A minibinder against a GNAT family N-acetyltransferase

The target is a GNAT family N-acetyltransferase from Alphaproteobacteria: MTGPVTGLAITVASPAERPALENLVQLYIHDFSELHAGTSYGDVADDGRYVVDFPLYRWWQAGDHVPMLFRVDGRLAGFALLNAAPHGATPVDRNIAEFFVMRKYRRSGVGTAAAQTLFSRHPGRWEAAVMRRNRGARAFWQRAITSHPALTHVETAERSHFSWDGTIFRFDIAPA

The starting binder is a helical protein of 74 residues: NRALEMLAKLIRKLIKDEEDRKELLKEVKKIENKEDLYKVAEKVYEKSDDPNFNFYFFFFMRYLRYYGFDSKAQ

The site combines exposed aromatic rings with scattered charges. Target F162 projects from a loop, near target H161, W164 and D165, and meets binder helices 3 and 4. Helix 4 also runs past target H36, T39, M131 and R133, then reaches the target's acidic D53 and E98 and its nonpolar F54 and P55. All structures here are computed, and every effect on binding is a prediction, not a measurement.

Each design alters the working design, the best one so far. Residues belong to the binder unless assigned to the target.

As a result of R62→Y and Y66→V in helix 4, predicted affinity falls sharply. R62 forms salt bridges with target D53 and E98, while Y66 lies against target F54, P55 and W59 and hydrogen-bonds to target E98. The mutant has no reliable placement, plausibly because tyrosine lacks arginine's charge and valine lacks tyrosine's reach.

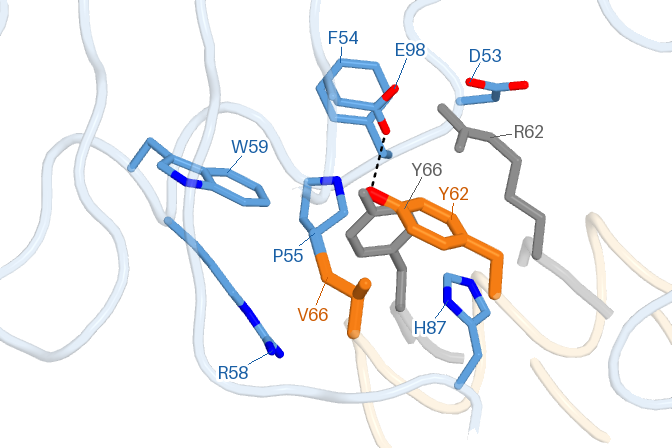
R62→Y and Y66→V are shown near target D53, F54, P55 and E98, with old side chains gray, new ones orange and target residues blue. In every panel, a dashed line is a polar contact in that particular model; the text counts only contacts that most of the models share.

Bearing N54→M and F57→Y in helix 4, the binder is expected to bind far less strongly. Methionine cannot replace the hydrogen bond from N54 to the backbone of target F162, and tyrosine adds a hydroxyl where F57 rests on that same residue. Either could be costly, but the modeled complex is too uncertain to say which.

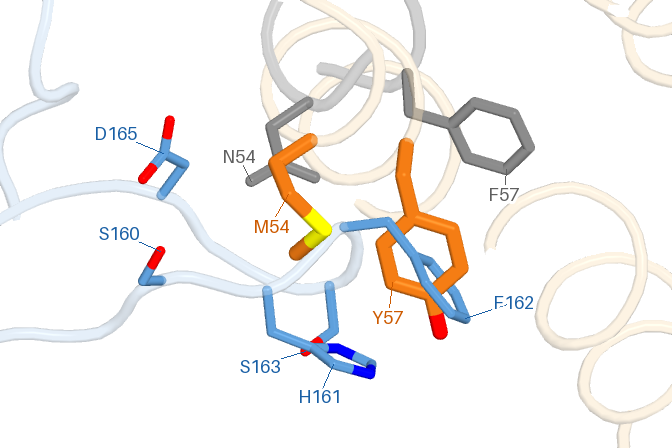
N54→M and F57→Y are overlaid on the earlier pose beside target H161, F162 and D165.

The N54→Y, F55→I mutant should bind about as well as the working design. In helix 4, position 54 leaves the target's F162 loop to hydrogen-bond with target R133. Isoleucine keeps the contacts of F55 with target H36 and T39 but loses target L35 and R133. Gains and losses appear to balance, and the pair is not kept.

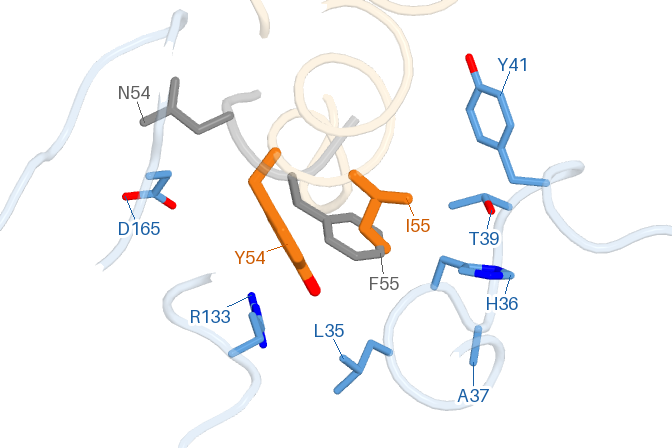
N54→Y and F55→I are shown with target H36, T39, R133 and D165.

With N52→V and F55→Q, computed affinity drops steeply. N52, in the loop before helix 4, hydrogen-bonds to target R133, which a valine side chain cannot do. Glutamine puts a polar amide where F55 supplies nonpolar packing. No dependable bound structure emerges to separate these possible costs.

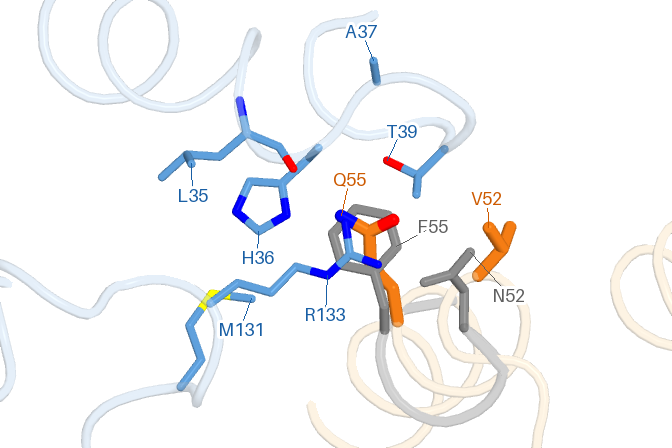
N52→V and F55→Q are overlaid on the earlier pose near target L35, H36, T39 and R133.

Carrying F55→Q and Y67→L, the binder is predicted to bind much more weakly. Leucine removes the ring that Y67, late in helix 4, sets against target F54 and P55, and the new contacts are uncertain. The recurrence of Q55 suggests that position 55 prefers a nonpolar group, although glutamine is never tested alone.

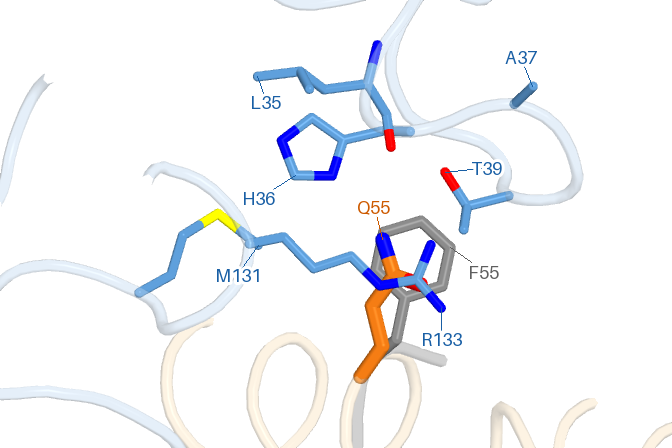
F55→Q is overlaid on the earlier pose among target L35, H36, T39 and R133.

The K13→L, F58→M mutant should bind less avidly than the working design. K13 in helix 1 only grazes target G38, and leucine makes no lasting contact. In helix 4, methionine retains the contacts of F58 with target M131 and W164 but exchanges target H36 for D165, while F59 loses target T39. The missing ring seems the likelier cause.

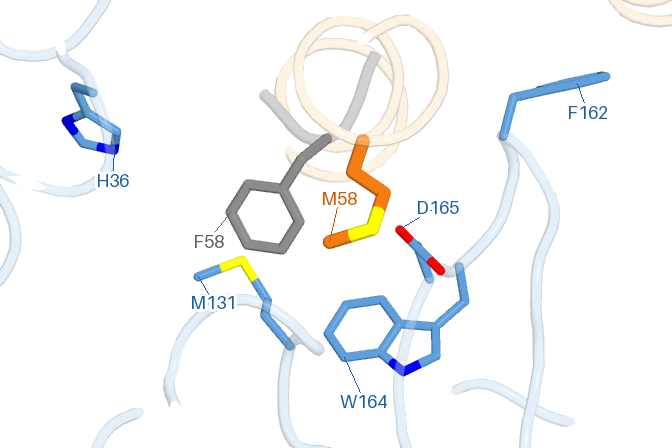
F58→M is shown with target H36, M131, W164 and D165.

As a result of F55→I and F58→Y, predicted affinity increases. I55 touches target H36, T39, M131 and R133, and Y58 reaches target F32 while holding target M131 and W164. The hydrogen bond of N54 moves from the target F162 backbone to target D165. Since I55 also appears in a neutral pair, tyrosine's longer reach may supply the gain, though neither mutation is isolated. Both enter the working design.

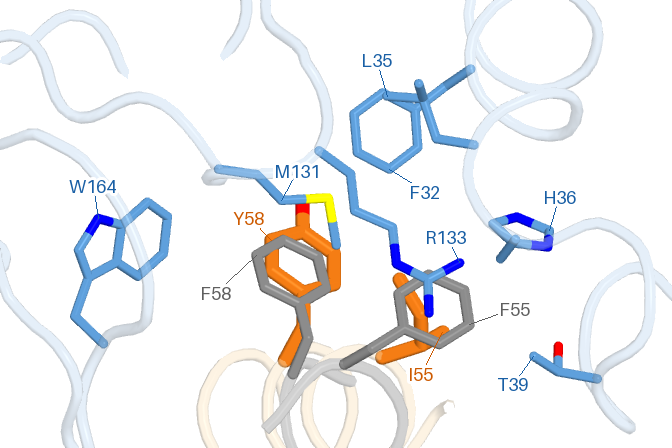
F55→I and F58→Y are shown among target F32, H36, T39, M131 and W164.

Bearing Y58→L and Y67→H, the binder is expected to bind far less strongly, and it cannot be placed with confidence. Leucine probably cannot span target F32, M131 and W164 as Y58 does. Histidine offers target F54 and P55 a smaller, more polar ring.

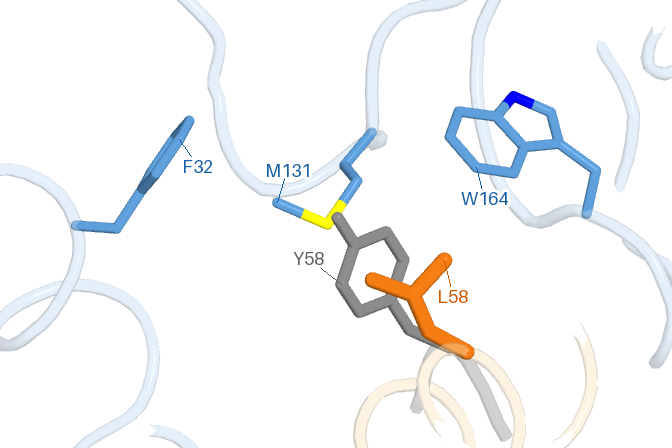
Y58→L is shown beside target F32, M131 and W164.

The N54→E, Y56→L mutant should bind far less avidly than the working design. E54 gains a salt bridge to target R133 but brings negative charge close to target D165, formerly a hydrogen-bond partner. Nearby in helix 4, leucine keeps target T39 but loses the packing of Y56 against target Y41 and its bond to the target S40 backbone. Repulsion and lost contacts seem to outweigh the new ion pair.

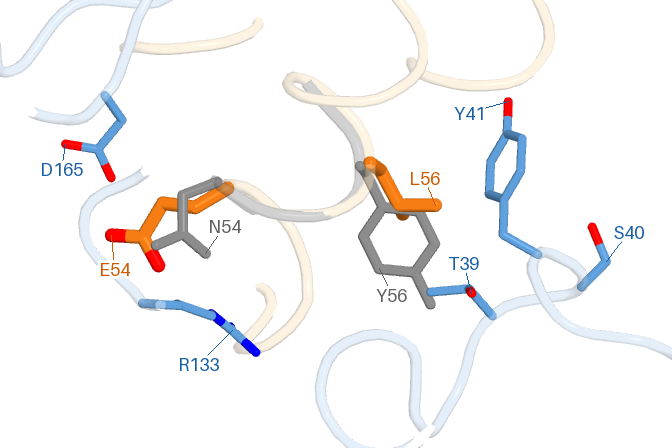
N54→E and Y56→L are shown with target T39, S40, Y41, R133 and D165.

Following Y45→A and F57→Y, computed affinity decreases greatly. Alanine removes the helix 3 ring that covers target H161 and F162, and no trustworthy complex results. Both designs containing Y57 fare badly, suggesting that a hydroxyl is poorly accommodated beside target F162, though each carries another mutation.

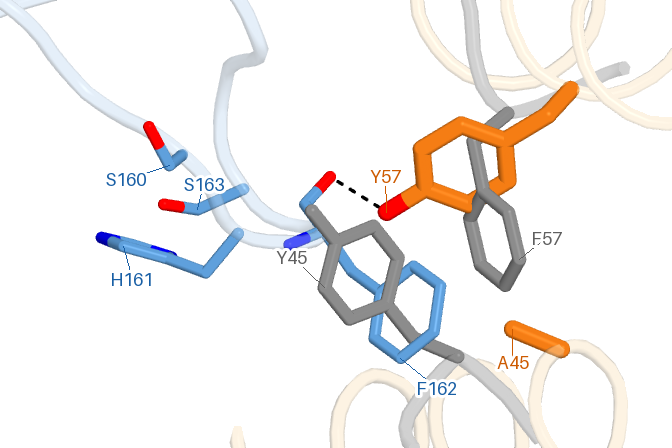
Y45→A and F57→Y are shown around target H161 and F162.

With Y45→S and Y56→W, the binder is predicted to bind with essentially unchanged strength. Serine only brushes target F162, while tryptophan lies against target G38 and T39. Elsewhere, F53 regains target F162 and E42 in helix 3 recovers a hydrogen bond to target H161, perhaps compensating. A ring at 45 thus appears dispensable in this setting, but neither mutation is retained.

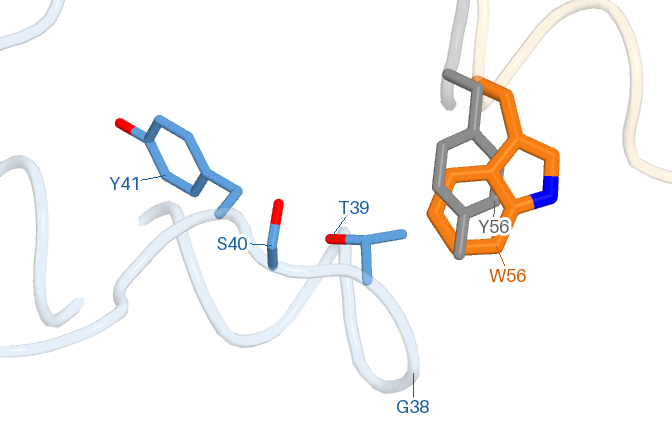
Y56→W is shown beside target G38, T39, S40 and Y41.

The I55→M, R62→M mutant should bind much less avidly than the working design. Methionine replaces a compact, branched group near target T39 and R133 at one position and removes the charge facing target D53 and E98 at the other. The bound arrangement is unresolved, but both replacements of R62 accompany large losses, as expected if its salt bridges matter.

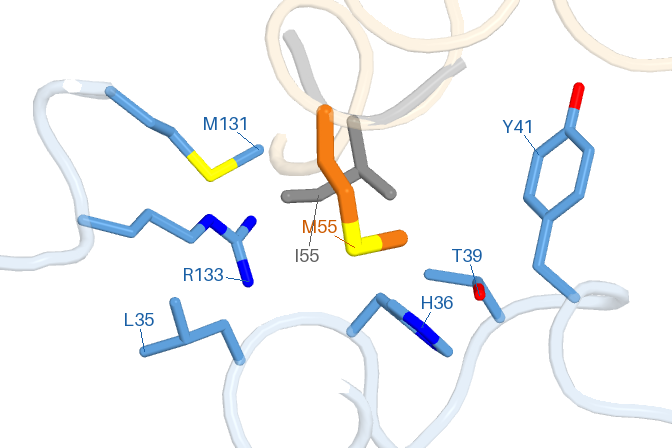
I55→M is overlaid on the earlier pose near target H36, T39, M131 and R133.

As a result of E42→I and Y58→L, predicted affinity falls markedly. In the working design E42 leans on target F162 and Y58 on target F32, M131 and W164; the mutant yields no credible placement. A second large loss with L58 points toward a need for an aromatic ring there, without excluding a cost from I42.

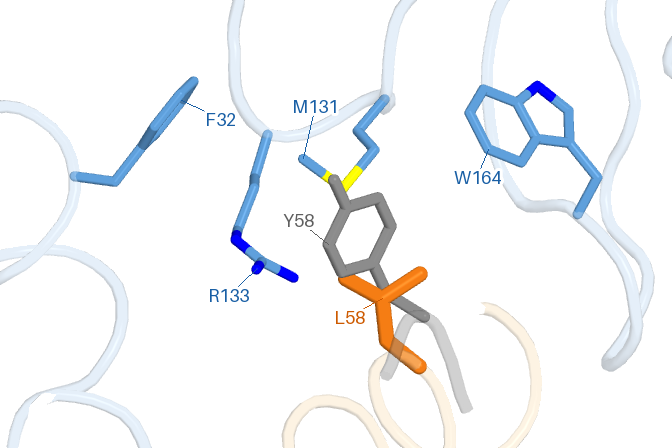
Y58→L is shown with target F32, M131, R133 and W164.

Bearing Y45→H and N54→F, the binder is expected to bind more strongly. Histidine preserves the packing against target H161 and F162. Phenylalanine gives up the hydrogen bond to target D165 but spreads across target S160, H161 and D165, while E42 again bonds to target H161 and F53 meets target F162. Broader coverage of this loop may explain the gain. Both mutations join the working design.

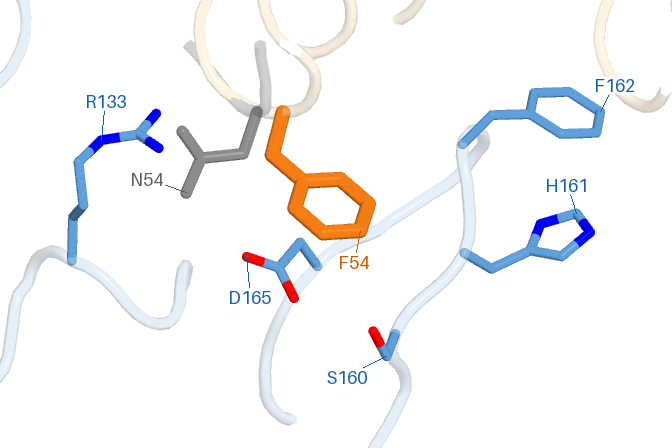
N54→F is shown against target S160, H161, F162 and D165.

The H45→Y, F57→M mutant should bind less avidly than the working design. The restored tyrosine adds a hydrogen bond to the target S160 backbone, and methionine still touches target F162. However, binder F54 loses target S160 and H161. That loss, or the absence of a ring at 57, may outweigh the added bond.

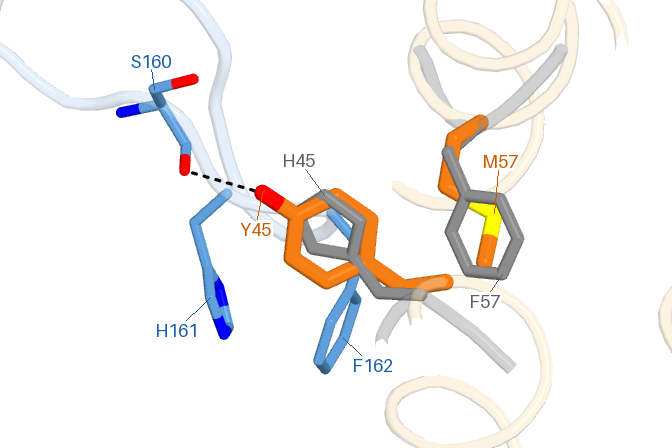
H45→Y and F57→M are shown with target S160, H161 and F162.

After F54→H and F59→Y, computed affinity holds about level. Histidine retains only target D165 of the partners of binder F54. In helix 4, Y59 keeps target H36 and Y41, adding a hydrogen bond to the former and a contact with target D53. The effects may cancel, and the working design is unchanged.

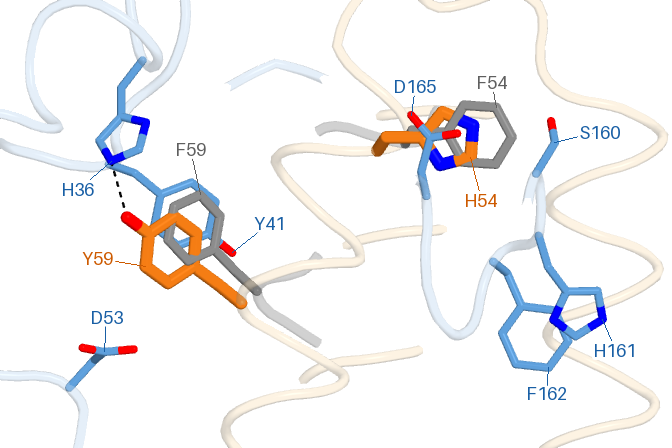
F54→H and F59→Y are shown with target H36, Y41, D53, H161 and D165.

Carrying F54→K and I55→Q, the binder is predicted to bind far less strongly. K54 hydrogen-bonds to target S160, and Q55 to target R133 and the target L35 backbone. Yet the binder shifts, position 55 leaves target T39, and H45 leaves target H161. Polar groups must shed water to bind, so the new bonds may repay little of the nonpolar packing they replace.

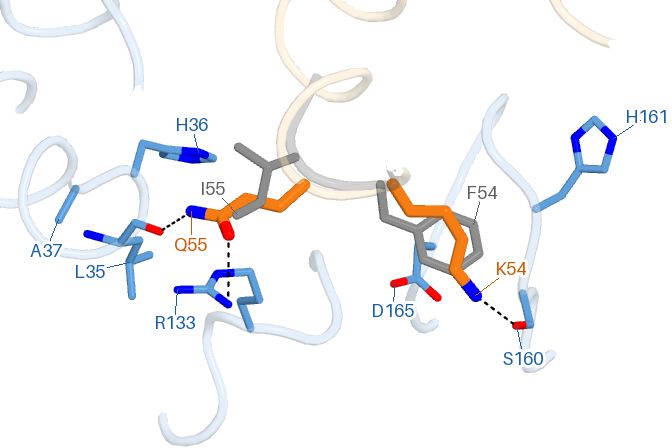
F54→K and I55→Q are shown among target L35, R133, S160, H161 and D165.

The M61→A, Y66→F mutant should bind far less avidly than the working design. Shortening M61 in helix 4 preserves contact with target S163 but loses target F162. Phenylalanine stays against target F54 and P55, but loses target W59 and lacks the hydroxyl that bonds to target E98. Either deletion could account for the decline.

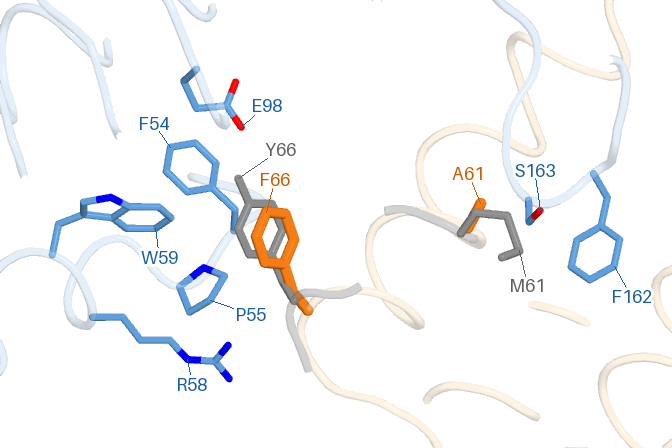
M61→A and Y66→F are shown with target F54, P55, W59, E98, F162 and S163.

The best design overall carries Y45→H, N54→F, F55→I and F58→Y, and is predicted to bind far better than the starting binder, with a confidently modeled interface: NRALEMLAKLIRKLIKDEEDRKELLKEVKKIENKEDLYKVAEKVHEKSDDPNFFIYFYFFMRYLRYYGFDSKAQ

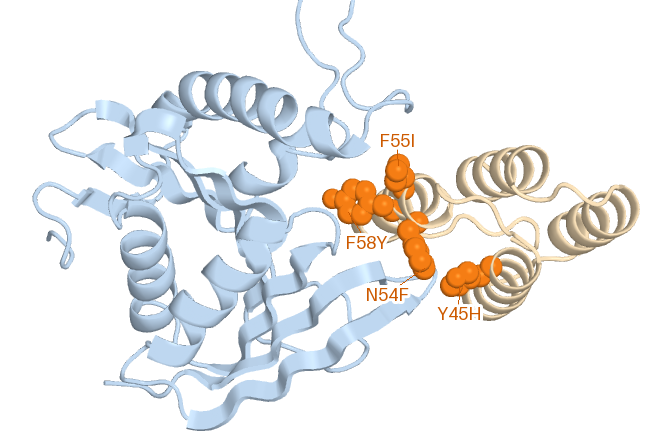
The final complex is shown with the target pale blue, the binder pale orange and side chains that differ from the start as orange spheres.

The predictions favor a binder that encloses target F162, using Y38, A41, E42 and H45 from helix 3 and F53, F57 and M61 from helix 4. They favor an uncharged ring at 54 across the same target loop, a compact nonpolar residue such as isoleucine at 55, and an aromatic at 58, with tyrosine reaching target F32, M131 and W164. Farther along, they favor arginine at 62 for target D53 and E98, and tyrosines at 66 and 67 over target F54 and P55, the first also bonding to target E98. Position 45 allows some variety, and positions 56 and 59 accept alternative aromatic rings.

The predictions disfavor charge at 54, glutamine at 55, aliphatic residues at 58, and replacement of F57, R62, Y66 or Y67. Because the mutations come in pairs, each of these preferences is an inference. Across the series, an added hydrogen bond or salt bridge seldom improves predicted binding when it comes at the expense of close packing.